The starting design is a 66-residue minibinder that lays two helices against a DUF4902 domain-containing protein from Sphaerotilus. Its first helix rests on a target helix and nearby loops, while the second crosses the target's strands.

Target sequence: MSSETLRTALHEARLLGADRPWTPPTPATEAEAERLLALLATEPAWPPGEIEVQPDGAIHLGWEAGERGWVTLSVDGHALLTHSAVIDGDEYTLAEPWDGRSLTDWAAEVLRRLWAQPAQPGRTGDSPGAQPKAT

Starting binder: SRLTEEERERIREKAREQLYDAYEVFKKLLEEAKKNGSGQSVIVRIHKAYRKRFRRLLRDYRAAMQ

Predicted complex (target, then binder):
């Protein structure tokens, strides 16, 4: 599933990058993205909500948690794992050396925080229906 | 919807320009922030704005191509 999503994103980027100074992802970048997806397959955050190829050839994996915030993990083929995130008003950004064997401490931490207390998307109340529904 | 090939290429060209422009603005803002020694909050705000704009443009492209 996420492997197919990555392939679809790569195909889309090739179409969008034609005749522009877009840089296609290198094989190293693609390998890093595949490795990152494999590491994430056992995480509570699986799967990422989006896979987006950037005009500079980086590949972003993204998660959104509504008003709680979002996380982006990025690979660029240079053995760096970059995160940028906002979680419950707290801001995180860091690029760390990465050997592809595990999530870096901070990437694992930001993903863990995003899922530590999921937002409550709906009400669990059983309103009898006499109350007017607010617009 | 059924688009002609000409219409598809026109939609693609519009999306290419918009996405690349958003990326270039992001790069310039990020470079300036780093040169100015801006704090983490400024850096994250730049990432947030880019992420929101890029995703919106990509969604608009996908919707137009259906």
């Amino acid at each position: 599933m996420s492997s197919e999503t990555l392939r679809t994103a790569l195909h889309e980027a090739r179409l969008l990058g034609a005749d522009r100074p877009w840089t296609p992802p290198t094989p190293a970048t693609e390998a890093e993205a595949e490795r990152l997806l494999a590491l994430l397959a056992t995480e509570p955050a699986w799967p990422p909500g989006e896979i987006e190829v950037q005009p500079d050839g980086a590949i972003h994996l993204g998660w959104e948690a509504g008003e709680r915030g979002w996380v982006t993990l990025s690979v660029d083929g240079h053995a760096l794992l970059t995160h940028s995130a906002v979680i419950d008003g707290d801001e995180y950004t860091l690029a760390e050396p990465w050997d592809g064997r595990s999530l870096t401490d901070w990437a694992a931490e930001v993903l863990r925080r995003l899922w530590a207390q999921p937002a409550q998307p709906g009400r669990t109340g059983d309103s009898p229906g006499a109350q007017p529904k607010a617009t | 919807s059924r688009l002609t090939e000409e219409e598809r290429e026109r939609i693609r060209e519009k999306a290419r320009e918009q996405l690349y422009d958003a990326y270039e603005v992001f790069k310039k803002l990020l470079e300036e922030a780093k040169k100015n020694g801006s704090g983490q909050s400024v850096i994250v705000r730049i990432h947030k704005a880019y992420r929101k704009r890029f995703r919106r443009l990509l969604r608009d492209y996908r919707a137009a191509m259906q």

All structures and binding effects here are computed, not measured. Target residues are labelled as such, and the rest belong to the binder.

## Design 1: Arg12 and Leu58

Do leucine in place of Arg12 and aspartate in place of Leu58 improve binding, or are they a liability?

Prediction: A serious liability. Arg12 originally touches target Leu15, and Leu58 target Glu52, but the variant finds no reliable placement. Aspartate may repel that glutamate, though either replacement could be responsible.

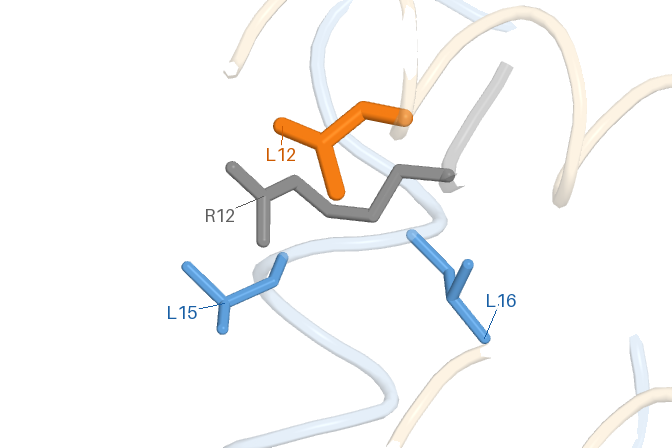
Leucine (orange) in place of Arg12 (gray), with target Leu15 and Leu16 (blue). These views use one predicted model apiece and draw its polar contacts as dashes; the description keeps to bonds found in a majority of the models.

## Design 2: Lys48

Would glutamine in place of Lys48 hurt how this binder sticks?

Prediction: No, it should help, making this the best design so far. Both side chains lie against target Trp70, so the contacts don't explain the gain.

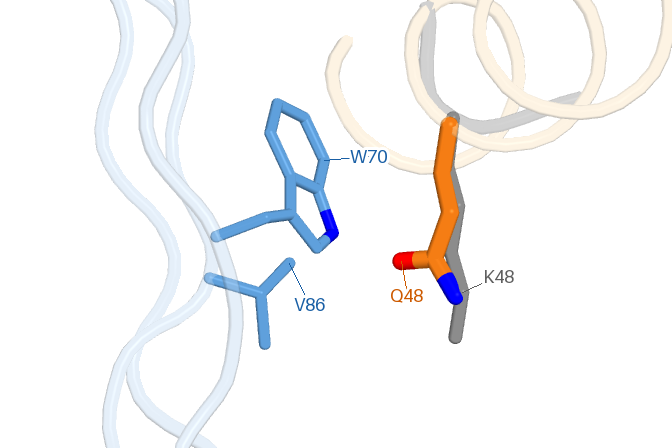
Glutamine in place of Lys48, with target Trp70 and Val86.

## Design 3: Leu58

Is serine in place of Leu58 favourable or unfavourable?

Prediction: Neither; it looks neutral, and leucine stays. The smaller serine only grazes target Glu52, which gains a possibly compensating salt bridge with Arg62.

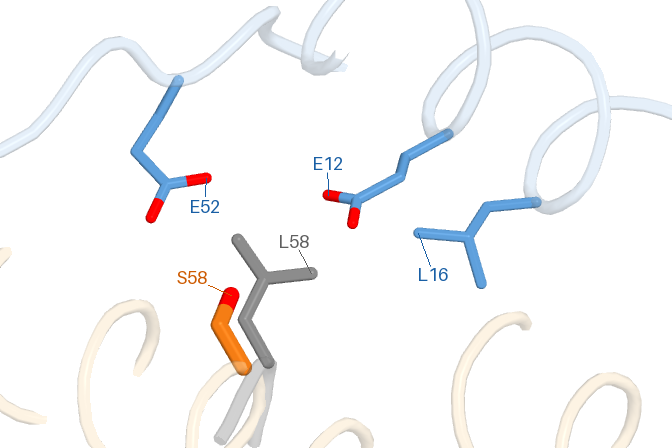
Serine in place of Leu58, with target Glu52.

## Design 4: Ile43 and Tyr61

Does binding go up, down or stay flat with leucine in place of Ile43 and alanine in place of Tyr61?

Prediction: Flat, so neither is kept. Position 43 still skims target Thr93. Alanine gives up tyrosine's packing against target Glu12 and Leu16, perhaps offset by Arg16 reaching target Trp22.

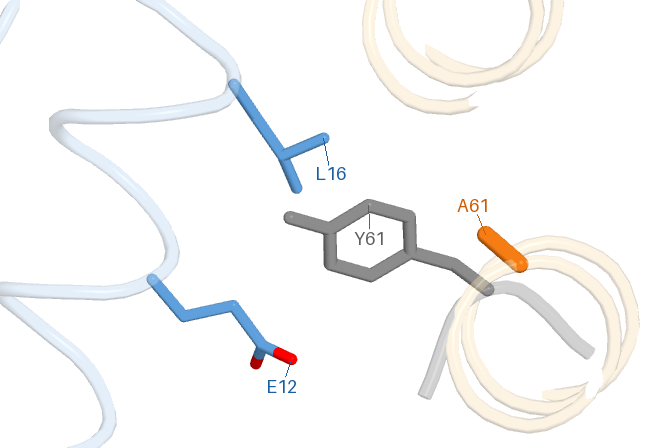
Alanine in place of Tyr61, with target Glu12 and Leu16.

## Design 5: Gln40 and His47

Are lysine in place of Gln40 and aspartate in place of His47 deleterious to binding?

Prediction: No, the pair is advantageous and carries forward. Lysine loses glutamine's hydrogen bond to the target's Glu91 backbone, but aspartate hydrogen-bonds to target Ser84, where histidine only packed. Gln48 also bonds to the target's Ala85 backbone. These additions may outweigh the losses.

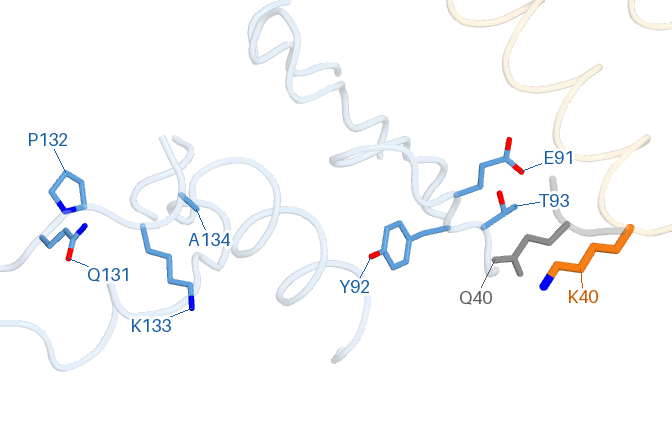
Lysine in place of Gln40, with target Glu91 and Thr93.

## Design 6: Tyr23, Arg45 and Arg51

Good or bad for binding: tryptophan in place of Tyr23, serine in place of Arg45 and leucine in place of Arg51?

Prediction: Good, and all three join the best design so far. Tryptophan keeps the contacts with target Pro55 and Asp56, while serine drops a faint one with target Glu91. Leucine loses arginine's hydrogen bond to target Ser74 but still covers target Trp70 and Thr72. A nonpolar side chain may suit that aromatic patch, though no replacement can be credited alone.

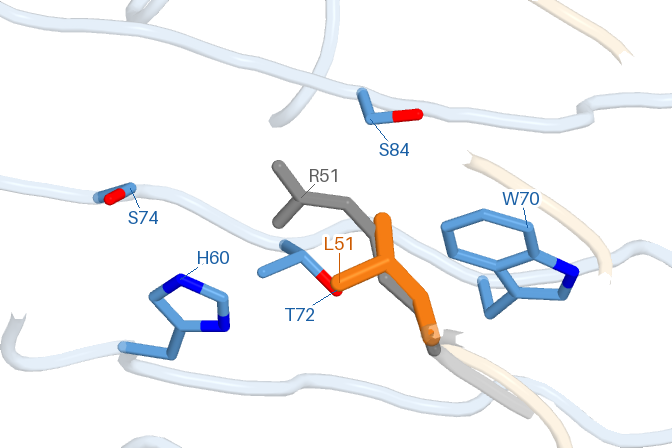
Leucine in place of Arg51, with target Trp70 and Thr72.

## Design 7: Tyr61

Does phenylalanine in place of Tyr61 improve binding, or is it a liability?

Prediction: It's a liability, so tyrosine stays. Both rings meet target Glu12 and Leu16. The first helix loses contacts with target Leu15 and Arg20, but why removing a hydroxyl would cause that is unclear.

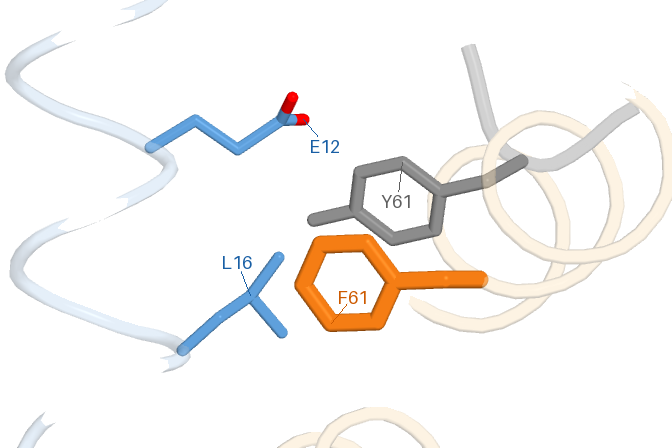
Phenylalanine in place of Tyr61, with target Glu12 and Leu16.

## Design 8: Val44, Leu51 and Arg62

Would leucine in place of Val44, isoleucine in place of Leu51 and asparagine in place of Arg62 hurt binding?

Prediction: Yes, badly, and none is kept. Leu44 gains packing against target Val86 and Glu91, but Ile51 loses target Thr72. Short, neutral Asn62 forfeits the salt bridge to target Glu12 and a backbone hydrogen bond, plausibly part of the cost.

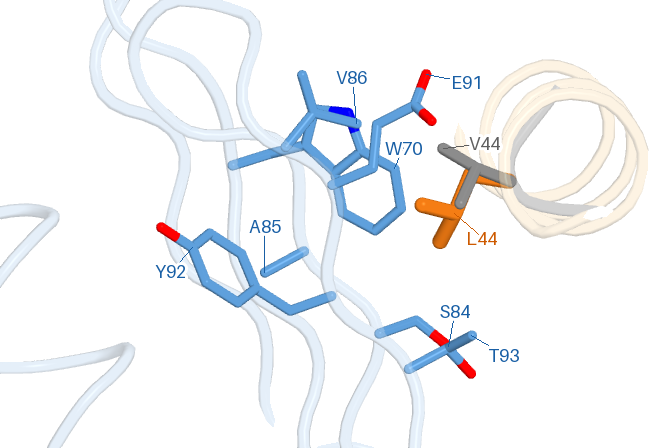
Leucine in place of Val44, with target Val86 and Glu91 and the old binder overlaid on the new pose.

## Design 9: Ala15 and Tyr61

Are valine in place of Ala15 and leucine in place of Tyr61 favourable or unfavourable?

Prediction: Strongly unfavourable, so both are dropped. Valine loses alanine's light touch on target Leu16, and leucine no longer reaches target Glu12. Gln48 also loses its hydrogen bonds, suggesting a wider disturbance.

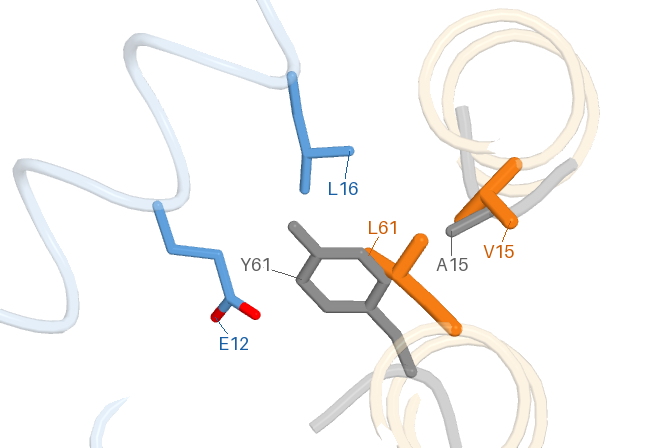
Leucine in place of Tyr61 and valine in place of Ala15, with target Glu12 and Leu16.

## Design 10: Arg16

Up, down or flat: how does tyrosine in place of Arg16 affect binding?

Prediction: Flat, and arginine stays. Arginine holds target Leu15 and Leu16, whereas tyrosine lies along the target loop from Arg20 to Trp22. Each makes a backbone hydrogen bond, so the trade may be even.

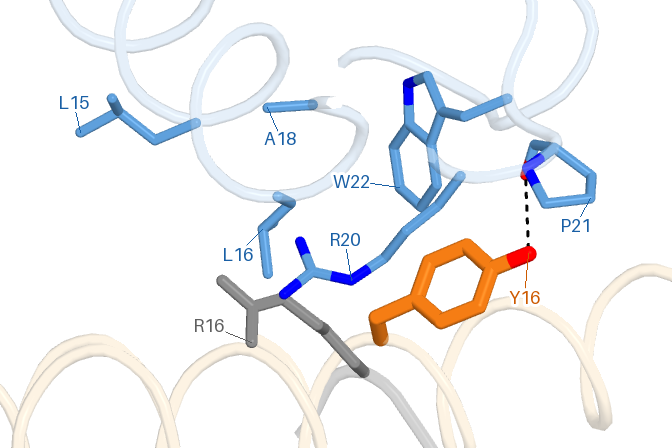
Tyrosine in place of Arg16, with target Arg20, Pro21 and Trp22.

## Design 11: Lys40, Arg55 and Arg62

Are arginine in place of Lys40, valine in place of Arg55 and leucine in place of Arg62 deleterious?

Prediction: Yes, severely, and all are discarded. No dependable pose emerges. Lys40 has no steady partner to lose, but the two original arginines pair with target Glu50, Glu52 and Glu12, so lost charge is a likely cause.

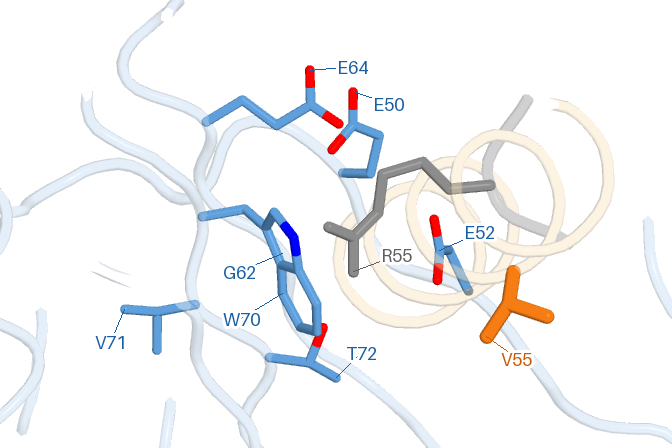
Valine in place of Arg55, overlaid on the earlier pose, with target Glu50 and Glu52.

## Design 12: Arg16 and Tyr61

Good or bad for binding: lysine in place of Arg16 and asparagine in place of Tyr61?

Prediction: Very bad, so neither stays. The binder's placement becomes uncertain. Both original residues lean on target Leu16, and changing them together may undermine that patch.

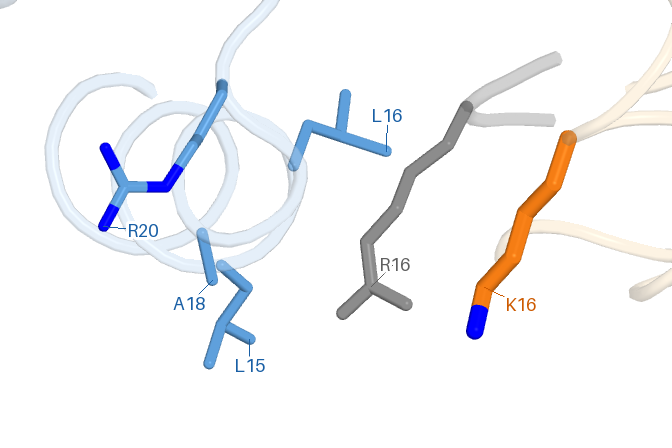
Lysine in place of Arg16, with target Leu15 and Leu16.

## Design 13: Arg55

Does valine in place of Arg55, on its own, improve binding or become a liability?

Prediction: A major liability, so arginine stays. This replacement alone leaves no convincing pose. Short, uncharged valine cannot reproduce the salt bridges to target Glu50 and Glu52 or the hydrogen bond to target Thr72, which probably anchor the helix.

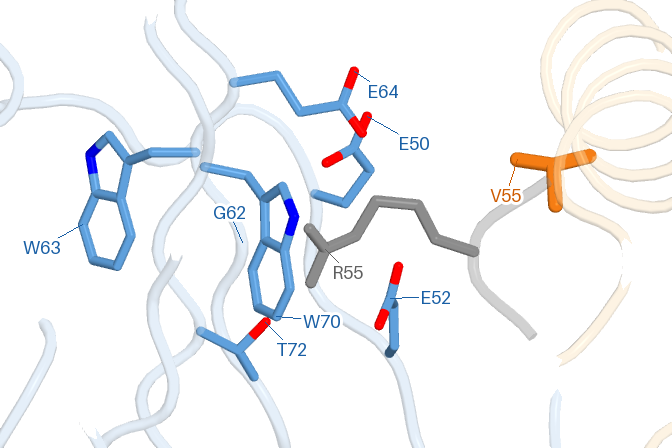
Valine in place of Arg55, overlaid on the earlier pose, with target Glu50, Glu52 and Thr72.

## Design 14: Val44

Would glutamine in place of Val44 hurt how the binder sticks?

Prediction: No, likely no real effect, and valine stays. Glutamine turns a glancing contact with target Thr93 into a hydrogen bond, which may only repay the cost of shedding water.

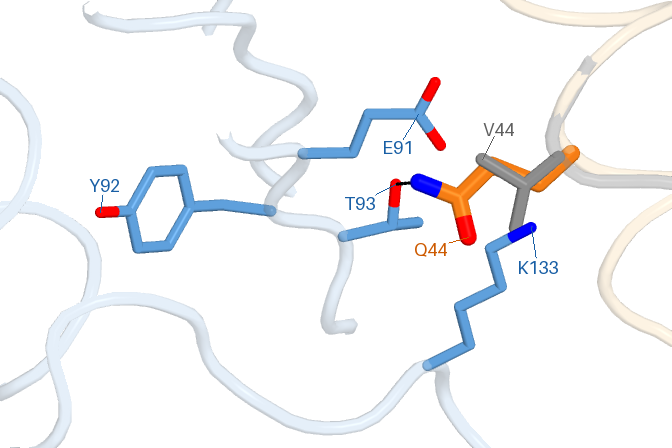
Glutamine in place of Val44, with target Glu91 and Thr93.

## Design 15: Tyr20, Gln48 and Arg55

Are glutamine in place of Tyr20 and tyrosine in place of both Gln48 and Arg55 favourable or unfavourable?

Prediction: Highly unfavourable, and none carries forward. The binder sits differently, with Tyr55 against target Trp115 and Tyr48 brushing target Ala9. Gln20 loses tyrosine's hold on the target loop. Removing Arg55's salt bridges may explain the move.

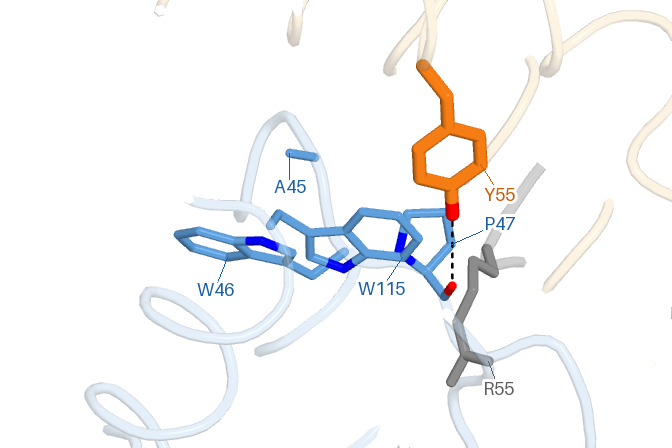
Tyrosine in place of Arg55, with target Trp115 and the old binder overlaid on the new pose.

## Design 16: Ala15, Lys40 and Phe54

Is binding up, down or flat with glutamate in place of Ala15, valine in place of Lys40 and leucine in place of Phe54?

Prediction: Sharply down, so all are dropped. Glu15 adds packing on target Leu16, as does Val40 around target Tyr92. However, Leu54 trades target Gln54 and Pro55 for target Glu52, and Leu19 loses target Leu16. Which change matters most is unresolved.

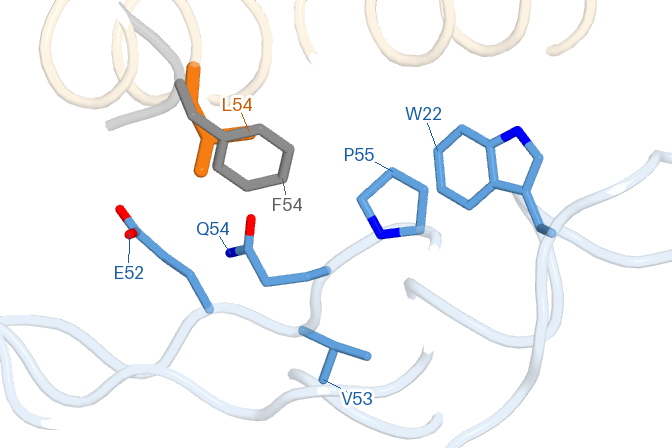
Leucine in place of Phe54, with target Glu52, Gln54 and Pro55.

## Design 17: Gln48

Is histidine in place of Gln48 deleterious to binding?

Prediction: No, it is neutral, and glutamine stays. Histidine remains against target Trp70 and shifts its hydrogen bonds from target Ser84 and Ala85 to target Tyr92 and Thr93, apparently a fair exchange.

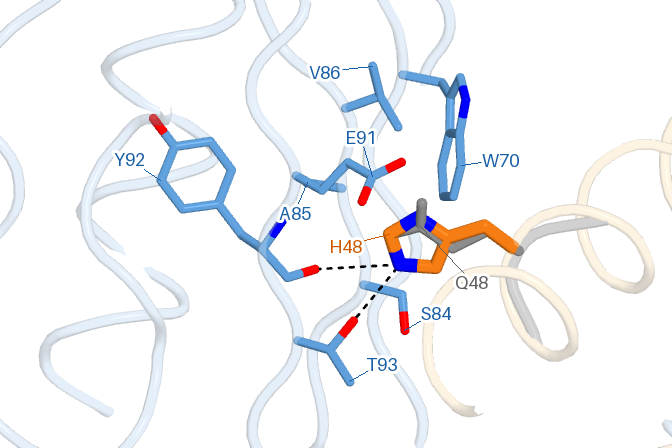
Histidine in place of Gln48, with target Trp70, Tyr92 and Thr93.

## Design 18: Glu13, Asp47 and Phe54

Good or bad for binding: lysine in place of Glu13, asparagine in place of Asp47 and tryptophan in place of Phe54?

Prediction: Neither, so none is kept. Lysine loses the salt bridge to target Arg20, and asparagine just brushes target Ser84. Tryptophan keeps phenylalanine's contacts and adds target Glu52, possibly balancing the loss.

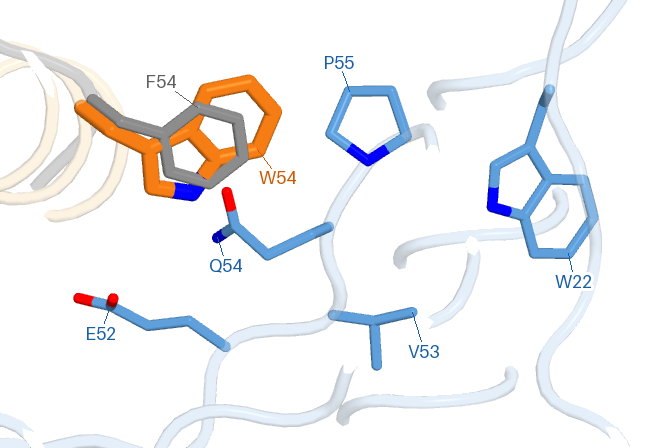
Tryptophan in place of Phe54, with target Glu52, Gln54 and Pro55.

## What this target wants

Design 6, which includes the replacements from designs 2 and 5, is the overall best. It has a confidently modelled interface and is predicted to bind far better than the start.

Final binder: SRLTEEERERIREKAREQLYDAWEVFKKLLEEAKKNGSGKSVIVSIDQAYLKRFRRLLRDYRAAMQ

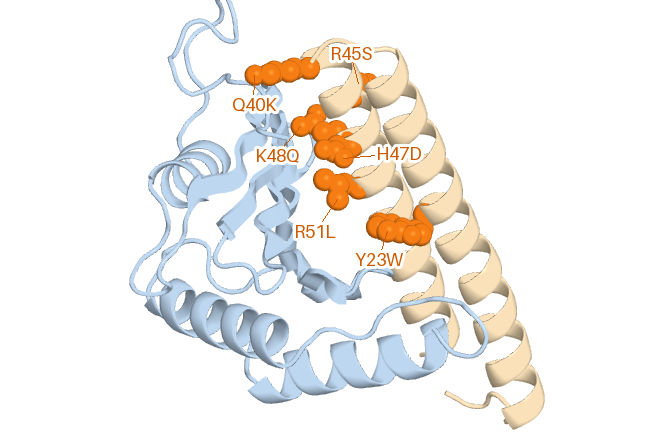
The final complex, with the target pale blue, the binder pale orange and side chains changed from the start as orange spheres.

The predictions favour positive charge facing the target's glutamates, most clearly Arg55 against target Glu50 and Glu52. Arg59 and Arg62 add further salt bridges, though neither is tested alone. Beside target Trp70, they favour glutamine or histidine over lysine at position 48, and accommodate leucine at 51.

Aromatic residues at 20, 23 and 54 cover the surface around target Pro21 and Pro55. Tyrosine is the safest choice at 61, although alanine is tolerated in one pairing, while positions 16, 44 and 58 each accept a quite different side chain.

Above all, the predictions argue against stripping the charge from position 55, and against assuming that an extra contact at the edge will strengthen binding.